Side-chain changes in a nanobody designed against a Halomonas Lrp/AsnC ligand binding domain

The binder covers a surface made of a helix, the loop that follows it and an adjoining strand on an Lrp/AsnC ligand binding domain-containing protein from an unclassified Halomonas. All structures and shifts in binding described here come from computation, and none has been confirmed by measurement.

Target sequence, possibly a single domain of the protein: MITIFVEVRADKTHAADLEALKARFSGPEIQQCYYVTGEADFMLVLLVPSMRRFQAICDALFHENPNVKWFRTLVALDRVKTSQEALPA

Starting nanobody: QVQLQESGGGLVQAGGSLRLSCAASGIALSGNTIAWYRQTPGKQRERIAIILSDGGIDYVDSVKGRFTISRDDAKNTMYLQMNSLIPEDTAVYYCNLDQVRGGRHNLFWGRGTQVTVSS

The two are predicted to dock like this:
Amino acid sequence: MITIFVEVRADKTHAADLEALKARFSGPEIQQCYYVTGEADFMLVLLVPSMRRFQAICDALFHENPNVKWFRTLVALDRVKTSQEALPA
Amino acid sequence: QVQLQESGGGLVQAGGSLRLSCAASGIALSGNTIAWYRQTPGKQRERIAIILSDGGIDYVDSVKGRFTISRDDAKNTMYLQMNSLIPEDTAVYYCNLDQVRGGRHNLFWGRGTQVTVSS
């Protein structure tokens, strides 16, 4: 399994357009999806069995979506730490 | 600014032909991945033909042998030759450019051109 981070920038960011994008970012390979600050609008964490499967997901989610202005992919080379810890109260 | 503009759509009888054009400005087609998509109401856009950045060409099965994608780098224009048209080819056709820089895919779309195939 390969972990891949994807930054996504939307072209249109009205509420209805964002909800349509969020609805598209579903499926078993999408482990996490965040609406983020900075240059990108979304950060996705994908877990895929192969780069070929990842390309098919990119086609469906990004290339075929007119509201995706750009996306950037980062393939994880090593899993340094992947746990979530509770914050002190 | 980057602009892609389709032309050549229209009404055609089944069995006929059309040639779609996509003129690009503000960005070169050469060195980038370019594609034709089509969309019918209520459905997701479908990529039907692609020229990869390395020059590789591919088609979906439903258009293979009938449609030909090509590029004229001197005119910065992409084409789709559409032969043996059938009513199922009726859709809005969009050109698309994917510019990859440092792992970032910058995506550009045309506004679309309507193709209608009558029986």

Residues are numbered sequentially along each chain, without an antibody numbering scheme. In the starting model, the binder's CDR3 loop runs beside the target strand from K69 to T73, while its framework meets the target's helix and loop between D59 and P66. Each step alters the best design so far and is compared with it.

Step 1 makes the change R104→H in CDR3, where the arginine forms a salt bridge with the target's E39 and lies against W70 and R72. The variant is predicted to be a weaker binder than the starting design and is dropped. It cannot be placed reliably on the target. Histidine is shorter and mostly uncharged, so it probably matches neither the reach nor the charge of arginine.

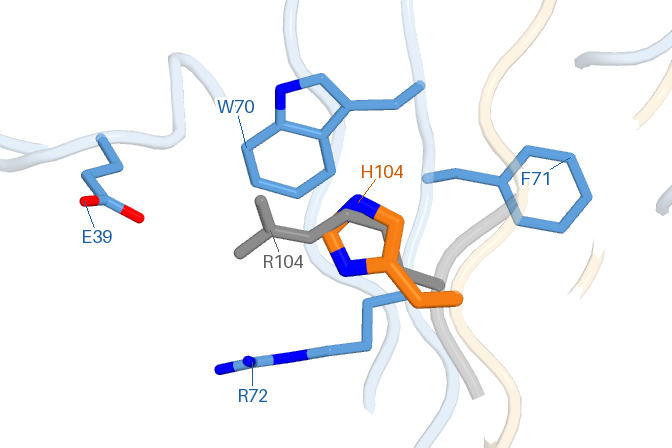
R104→H beside target E39, W70 and R72, with the old side chain gray, the new one orange and target residues blue. The close-ups each come from a single predicted structure, whose polar contacts are dashed; the text counts only contacts that most of the models share.

Step 2 is L107→Q, also in CDR3. The leucine nestles against the target's H63, V68 and F71, and its backbone hydrogen-bonds to that of K69. Predicted affinity is compromised, so leucine stays. The model gives no dependable binding arrangement, plausibly because a polar amide is a poor partner for this largely nonpolar patch.

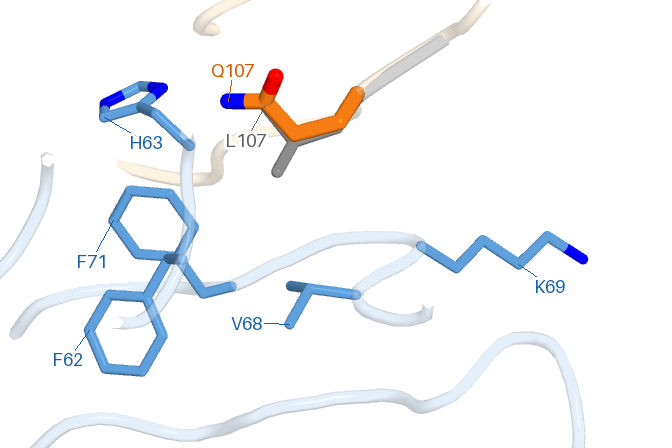
L107→Q, with the variant overlaid on the earlier design's pose, near target H63, V68 and F71.

Step 3, D98→M, replaces a CDR3 aspartate that rests against the target's H63. The modelled grip neither tightens nor loosens, and the change is not kept. Methionine also contacts H63, while the backbone bond between binder G103 and target T73 disappears. The negative charge at position 98 seems dispensable.

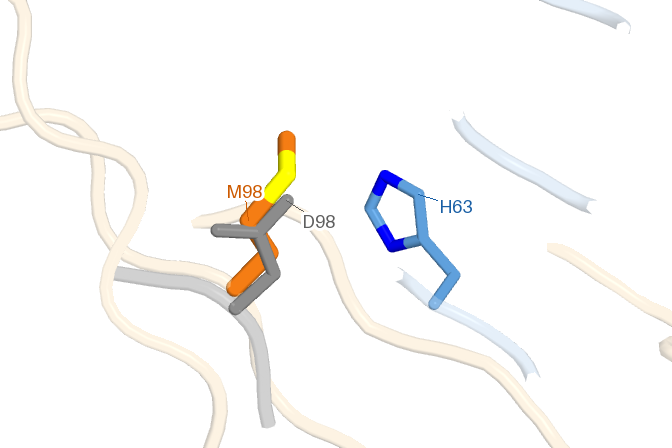
D98→M next to target H63.

Step 4 tries L107→P at the leucine that contacts the target's H63, V68 and F71 and pairs with the K69 backbone. Next to the starting design, this variant is expected to bind worse, and it is set aside. Its position on the target is uncertain. Proline lacks a backbone NH and fits poorly into paired strands, so it may disturb the pairing as well as the nonpolar contact.

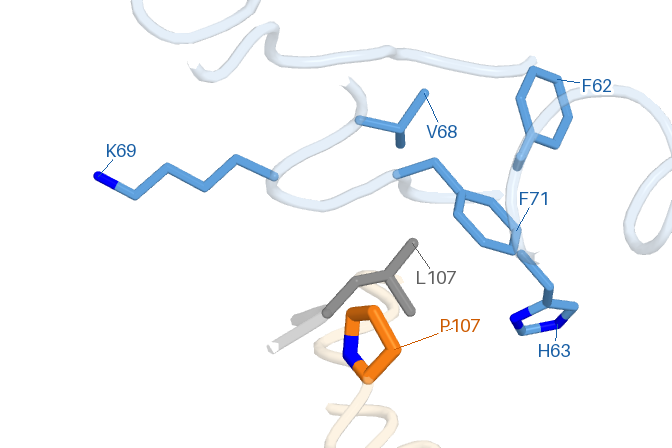
L107→P among target H63, V68, K69 and F71.

Step 5 introduces G103→D in CDR3, where the glycine makes a backbone hydrogen bond with the target's T73. Predicted affinity rises above that of the starting design, and this variant becomes the best design so far. Aspartate preserves the bond and adds contact with the target's R72. A side chain here may help by adding contact area and by restraining a flexible loop.

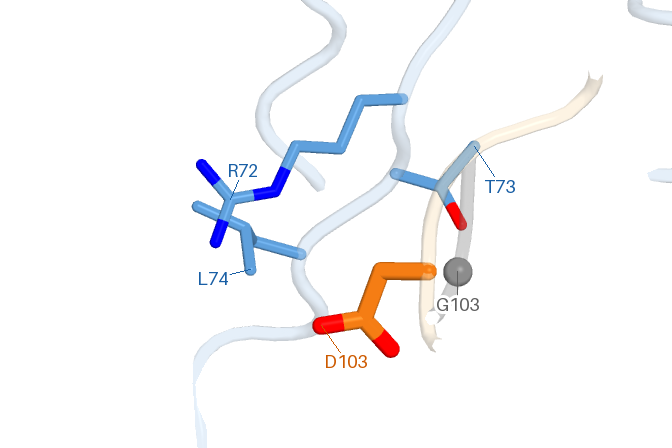
G103→D beside target R72 and T73.

Step 6, R104→K, exchanges the arginine that pairs with the target's E39 and lies along W70 and R72. No effect on affinity is expected, and arginine is retained. Lysine reproduces these contacts, and binder Y37 gains a hydrogen bond to the backbone of target H63. Either long, positively charged side chain appears to serve.

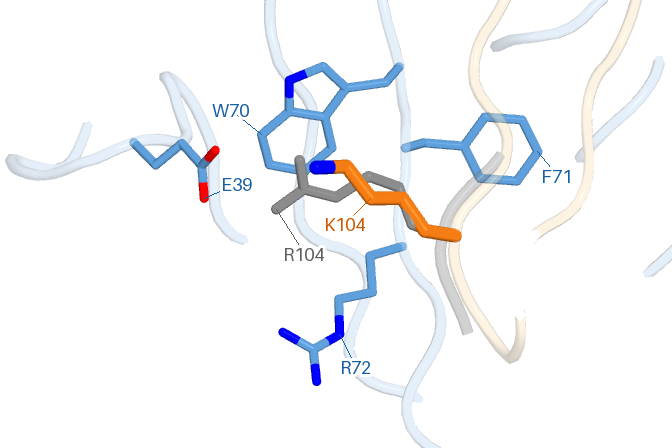
R104→K near target E39, W70 and R72.

Step 7 applies L107→P to the design that now carries D103, in which the leucine still meets the target's H63, V68, F71 and K69 backbone. The variant is predicted to be a far weaker binder and is discarded. Again no reliable complex emerges, suggesting that D103 cannot make up for a proline in the paired segment.

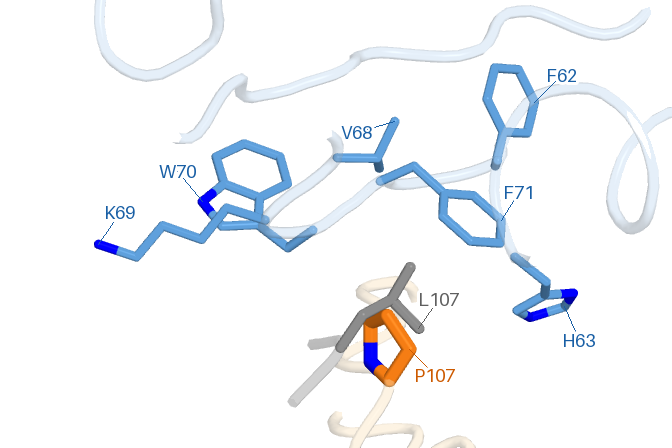
L107→P near target H63, V68, K69, W70 and F71.

Step 8 is N106→L, at a CDR3 asparagine that only grazes the target's K69 and W70. Computed affinity is severely compromised, and the change is rejected. The variant has no well-defined placement. Such light contacts do not explain so large a loss, although a bulkier, nonpolar residue might upset the shape of the loop.

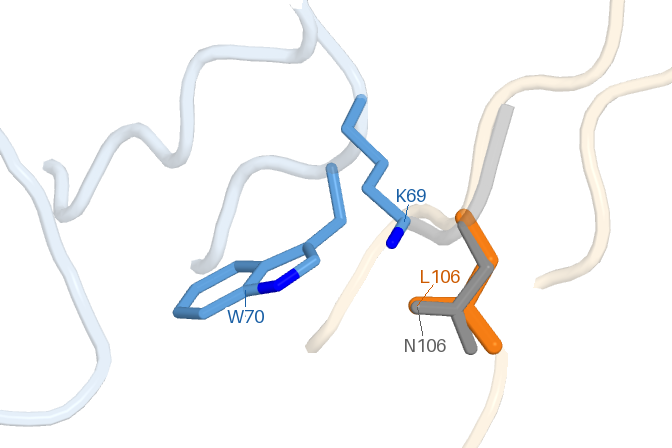
N106→L beside target K69 and W70.

Step 9, D103→S, replaces the aspartate that leans on the target's R72 and pairs with the T73 backbone. The predicted grip is about as tight as before, so aspartate remains. Serine keeps the pairing and gives up the R72 contact, but makes a further hydrogen bond to the T73 backbone. The gain and the loss may cancel.

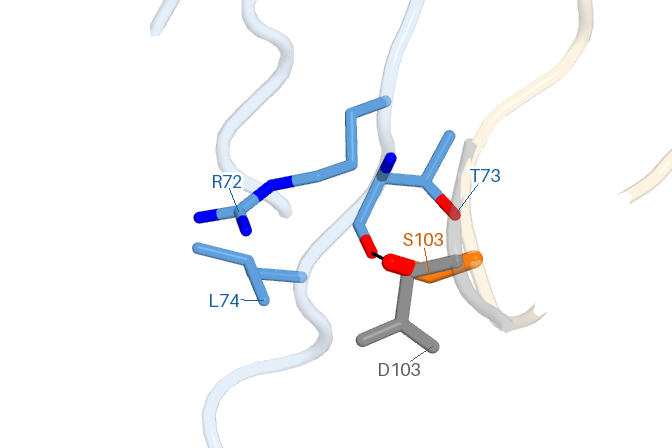
D103→S next to target R72 and T73.

Step 10 makes the change D98→I, where the aspartate now only brushes the target's H63. In the prediction, the variant binds as well as the best design so far, and it is not adopted. Isoleucine sits more fully against H63. Binder L107 trades target V68 for W70, and binder R104 loses contact with target R72. Added nonpolar bulk seems to rearrange the interface without net benefit.

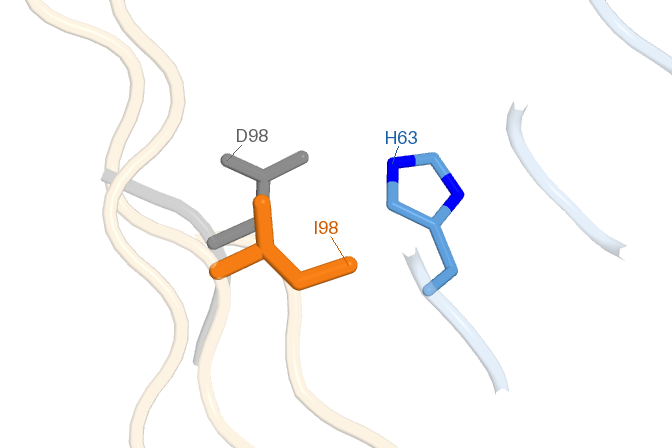
D98→I beside target H63.

Step 11 is D103→N, again at the aspartate touching the target's R72 and bonded to the T73 backbone. Affinity probably rises, according to the prediction, and the variant becomes the best design so far. Asparagine retains both interactions, rests against T73 and adds a hydrogen bond to its backbone. Unlike aspartate, its side chain can donate such a bond, so it may combine the advantages of aspartate and serine.

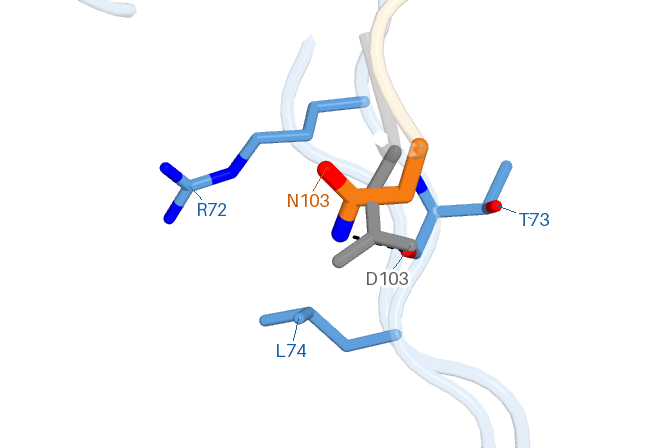
D103→N near target R72 and T73.

Step 12 combines G102→D and R104→K in CDR3. The glycine has no persistent target contact, while the arginine pairs with the target's E39 and lies against W70 and R72. The predicted effect on affinity is beneficial, and both changes are carried forward. D102 lightly touches R72 and K104 keeps the arginine's contacts, but binder N103 retains only its backbone pairing with T73. An acidic residue near R72 could be favorable, and lysine alone was neutral in an earlier design, but neither change is isolated here, so the credit belongs to the pair.

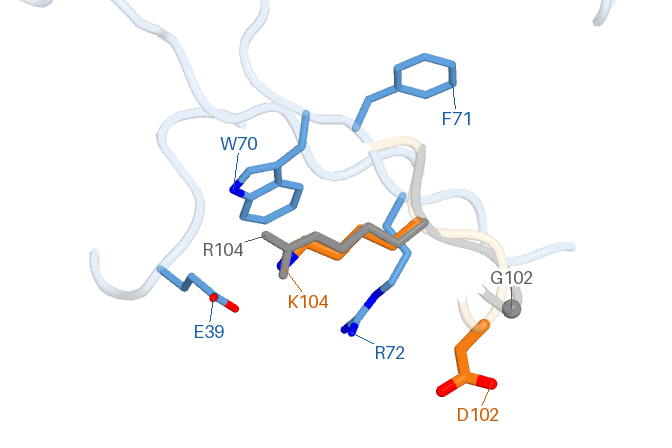
G102→D and R104→K with target E39, W70 and R72.

Step 13 moves to CDR2 with D54→S, at an aspartate that makes no lasting contact with the target. The variant is predicted to be a comparable binder and is not kept. Serine is likewise out of contact, consistent with a position that contributes little to the interface.

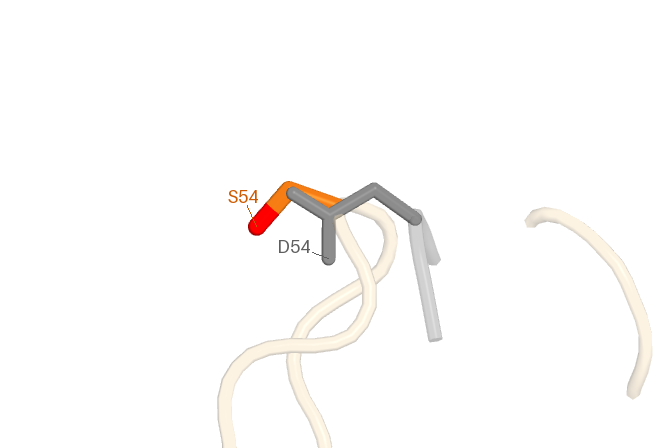
D54→S, with no target residue near enough to be shown.

Step 14 is T33→N in CDR1, where the threonine also makes no lasting contact with the target. Predicted affinity is improved, and this becomes the best design so far. Asparagine does not engage the target either, so the contacts leave the gain unexplained. An indirect effect on the binder's loops is possible.

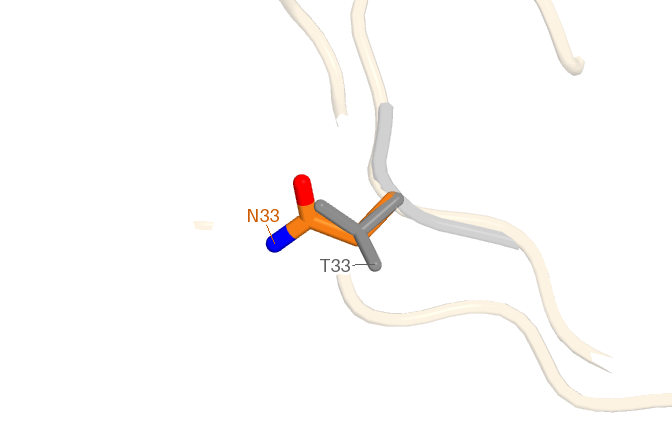
T33→N, with no target residue near enough to be shown.

Step 15, L107→W, replaces the leucine seated against the target's H63, V68 and F71 and paired with the K69 backbone. The modelled grip loosens greatly, and leucine stays. No trustworthy placement is found, and the indole ring is probably too large for the site. Together with the glutamine and proline results, this suggests that size, nonpolar character and backbone geometry all matter here.

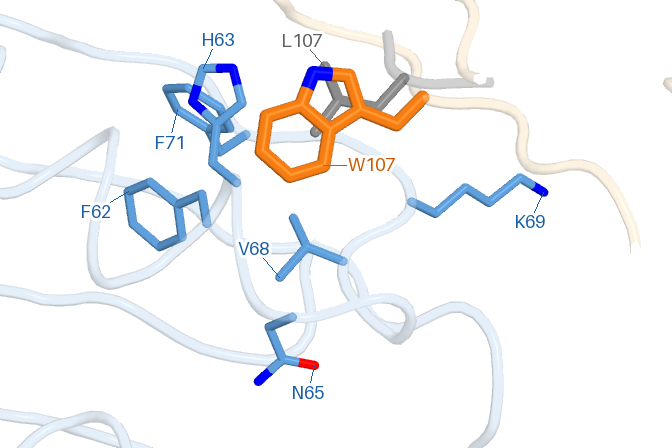
L107→W among target F62, H63, V68 and F71.

Step 16 tries D98→G at the aspartate that skims the target's H63. Next to the best design so far, the variant is expected to bind far worse, and it is dropped. Glycine makes no sustained target contact, but that small loss hardly accounts for the result. Since methionine and isoleucine were tolerated, the position may simply need a side chain to keep the base of CDR3 in shape.

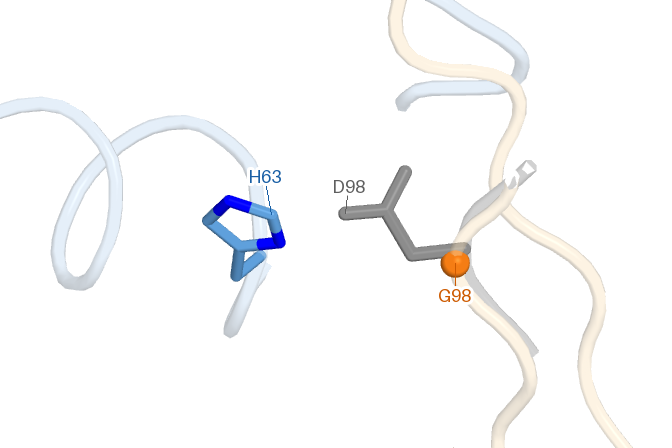
D98→G next to target H63.

Step 17 is K104→N. In the current model the lysine lies along the target's W70 and R72, close to the like charge of R72, and no longer forms a salt bridge with E39. Predicted affinity sinks far below that of the best design so far, so lysine is kept. The variant cannot be positioned with confidence. Arginine and lysine suit this position while histidine and asparagine do not, which points to a long chain lying against W70, possibly aided by its positive charge, more than to the E39 bridge alone.

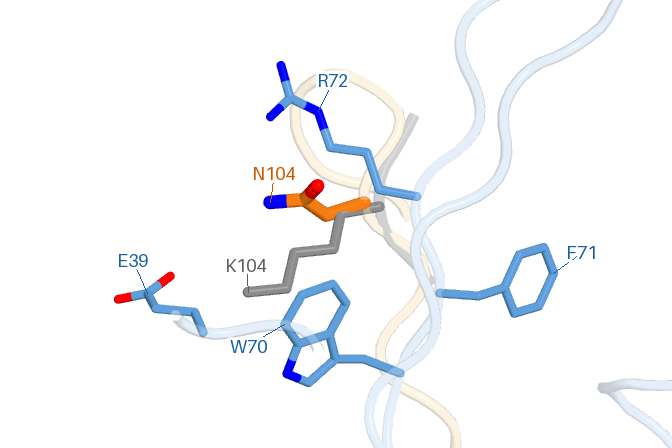
K104→N near target E39, W70 and R72.

Step 18, N106→D, changes the asparagine in light contact with the target's K69 and W70. No effect on affinity is predicted, and asparagine remains. Aspartate touches the same residues just as lightly. Given the result with leucine, a small polar side chain seems to suit this position, whether charged or not.

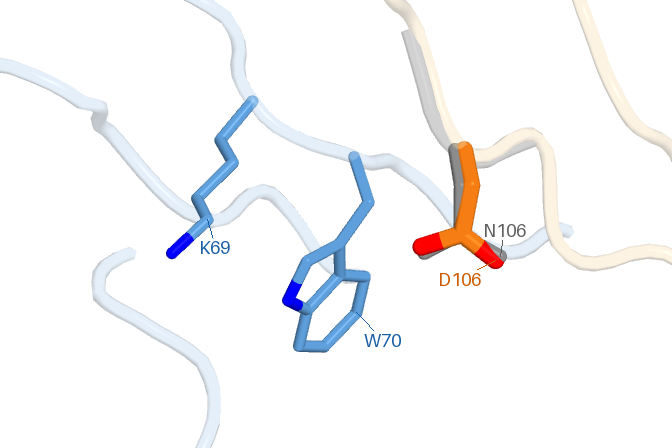
N106→D beside target K69 and W70.

Step 19 makes the change D98→E, where the aspartate has only glancing contact with the target's H63. The variant is predicted to be a comparable binder and is not adopted. Glutamate rests against H63 and hydrogen-bonds to it, and binder K104 is no longer near the like charge of target R72. These apparent gains bring no computed advantage, in keeping with a position that accepts varied side chains.

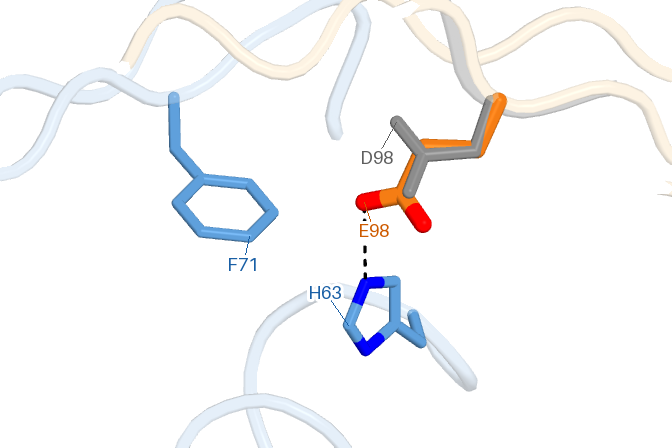
D98→E near target H63 and F71.

The best design overall is the one from step 14, which carries T33→N, G102→D, G103→N and R104→K. It is predicted to bind far better than the starting nanobody, and its interface is modelled with confidence.

Final sequence: QVQLQESGGGLVQAGGSLRLSCAASGIALSGNNIAWYRQTPGKQRERIAIILSDGGIDYVDSVKGRFTISRDDAKNTMYLQMNSLIPEDTAVYYCNLDQVRDNKHNLFWGRGTQVTVSS

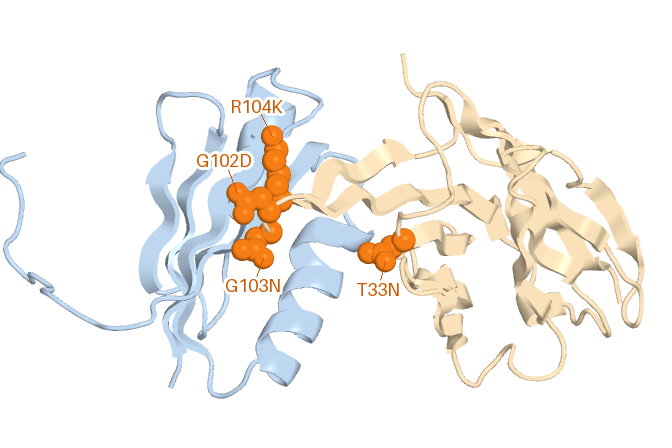
The whole final complex, with the target pale blue, the binder pale orange and the side chains that differ from the start as orange spheres.

For this target, the predictions favor a CDR3 that pairs with the exposed strand, with the backbones of binder N103, H105 and L107 bonded to those of target T73, F71 and K69, respectively. The framework covers the neighboring surface: binder Y37 meets target H63 and E64, R45 and W109 meet P66, R47 forms a salt bridge with D59, and Q44 hydrogen-bonds to R24 and the A60 backbone. These framework residues and H105 were never varied, so their side-chain preferences are untested.

Among the binder positions explored, the predictions favor leucine at 107 against the target's H63, V68 and F71, and a long, positively charged residue at 104 along W70 and R72. They favor asparagine at 103, a small polar residue at 106, and a residue other than glycine at 98, where acidic and nonpolar side chains fare alike. D102 is supported only together with K104, and N33 is favored for reasons the contacts do not reveal. The changes to avoid, by the same predictions, are glutamine, proline or tryptophan at 107, histidine or asparagine at 104, leucine at 106 and glycine at 98.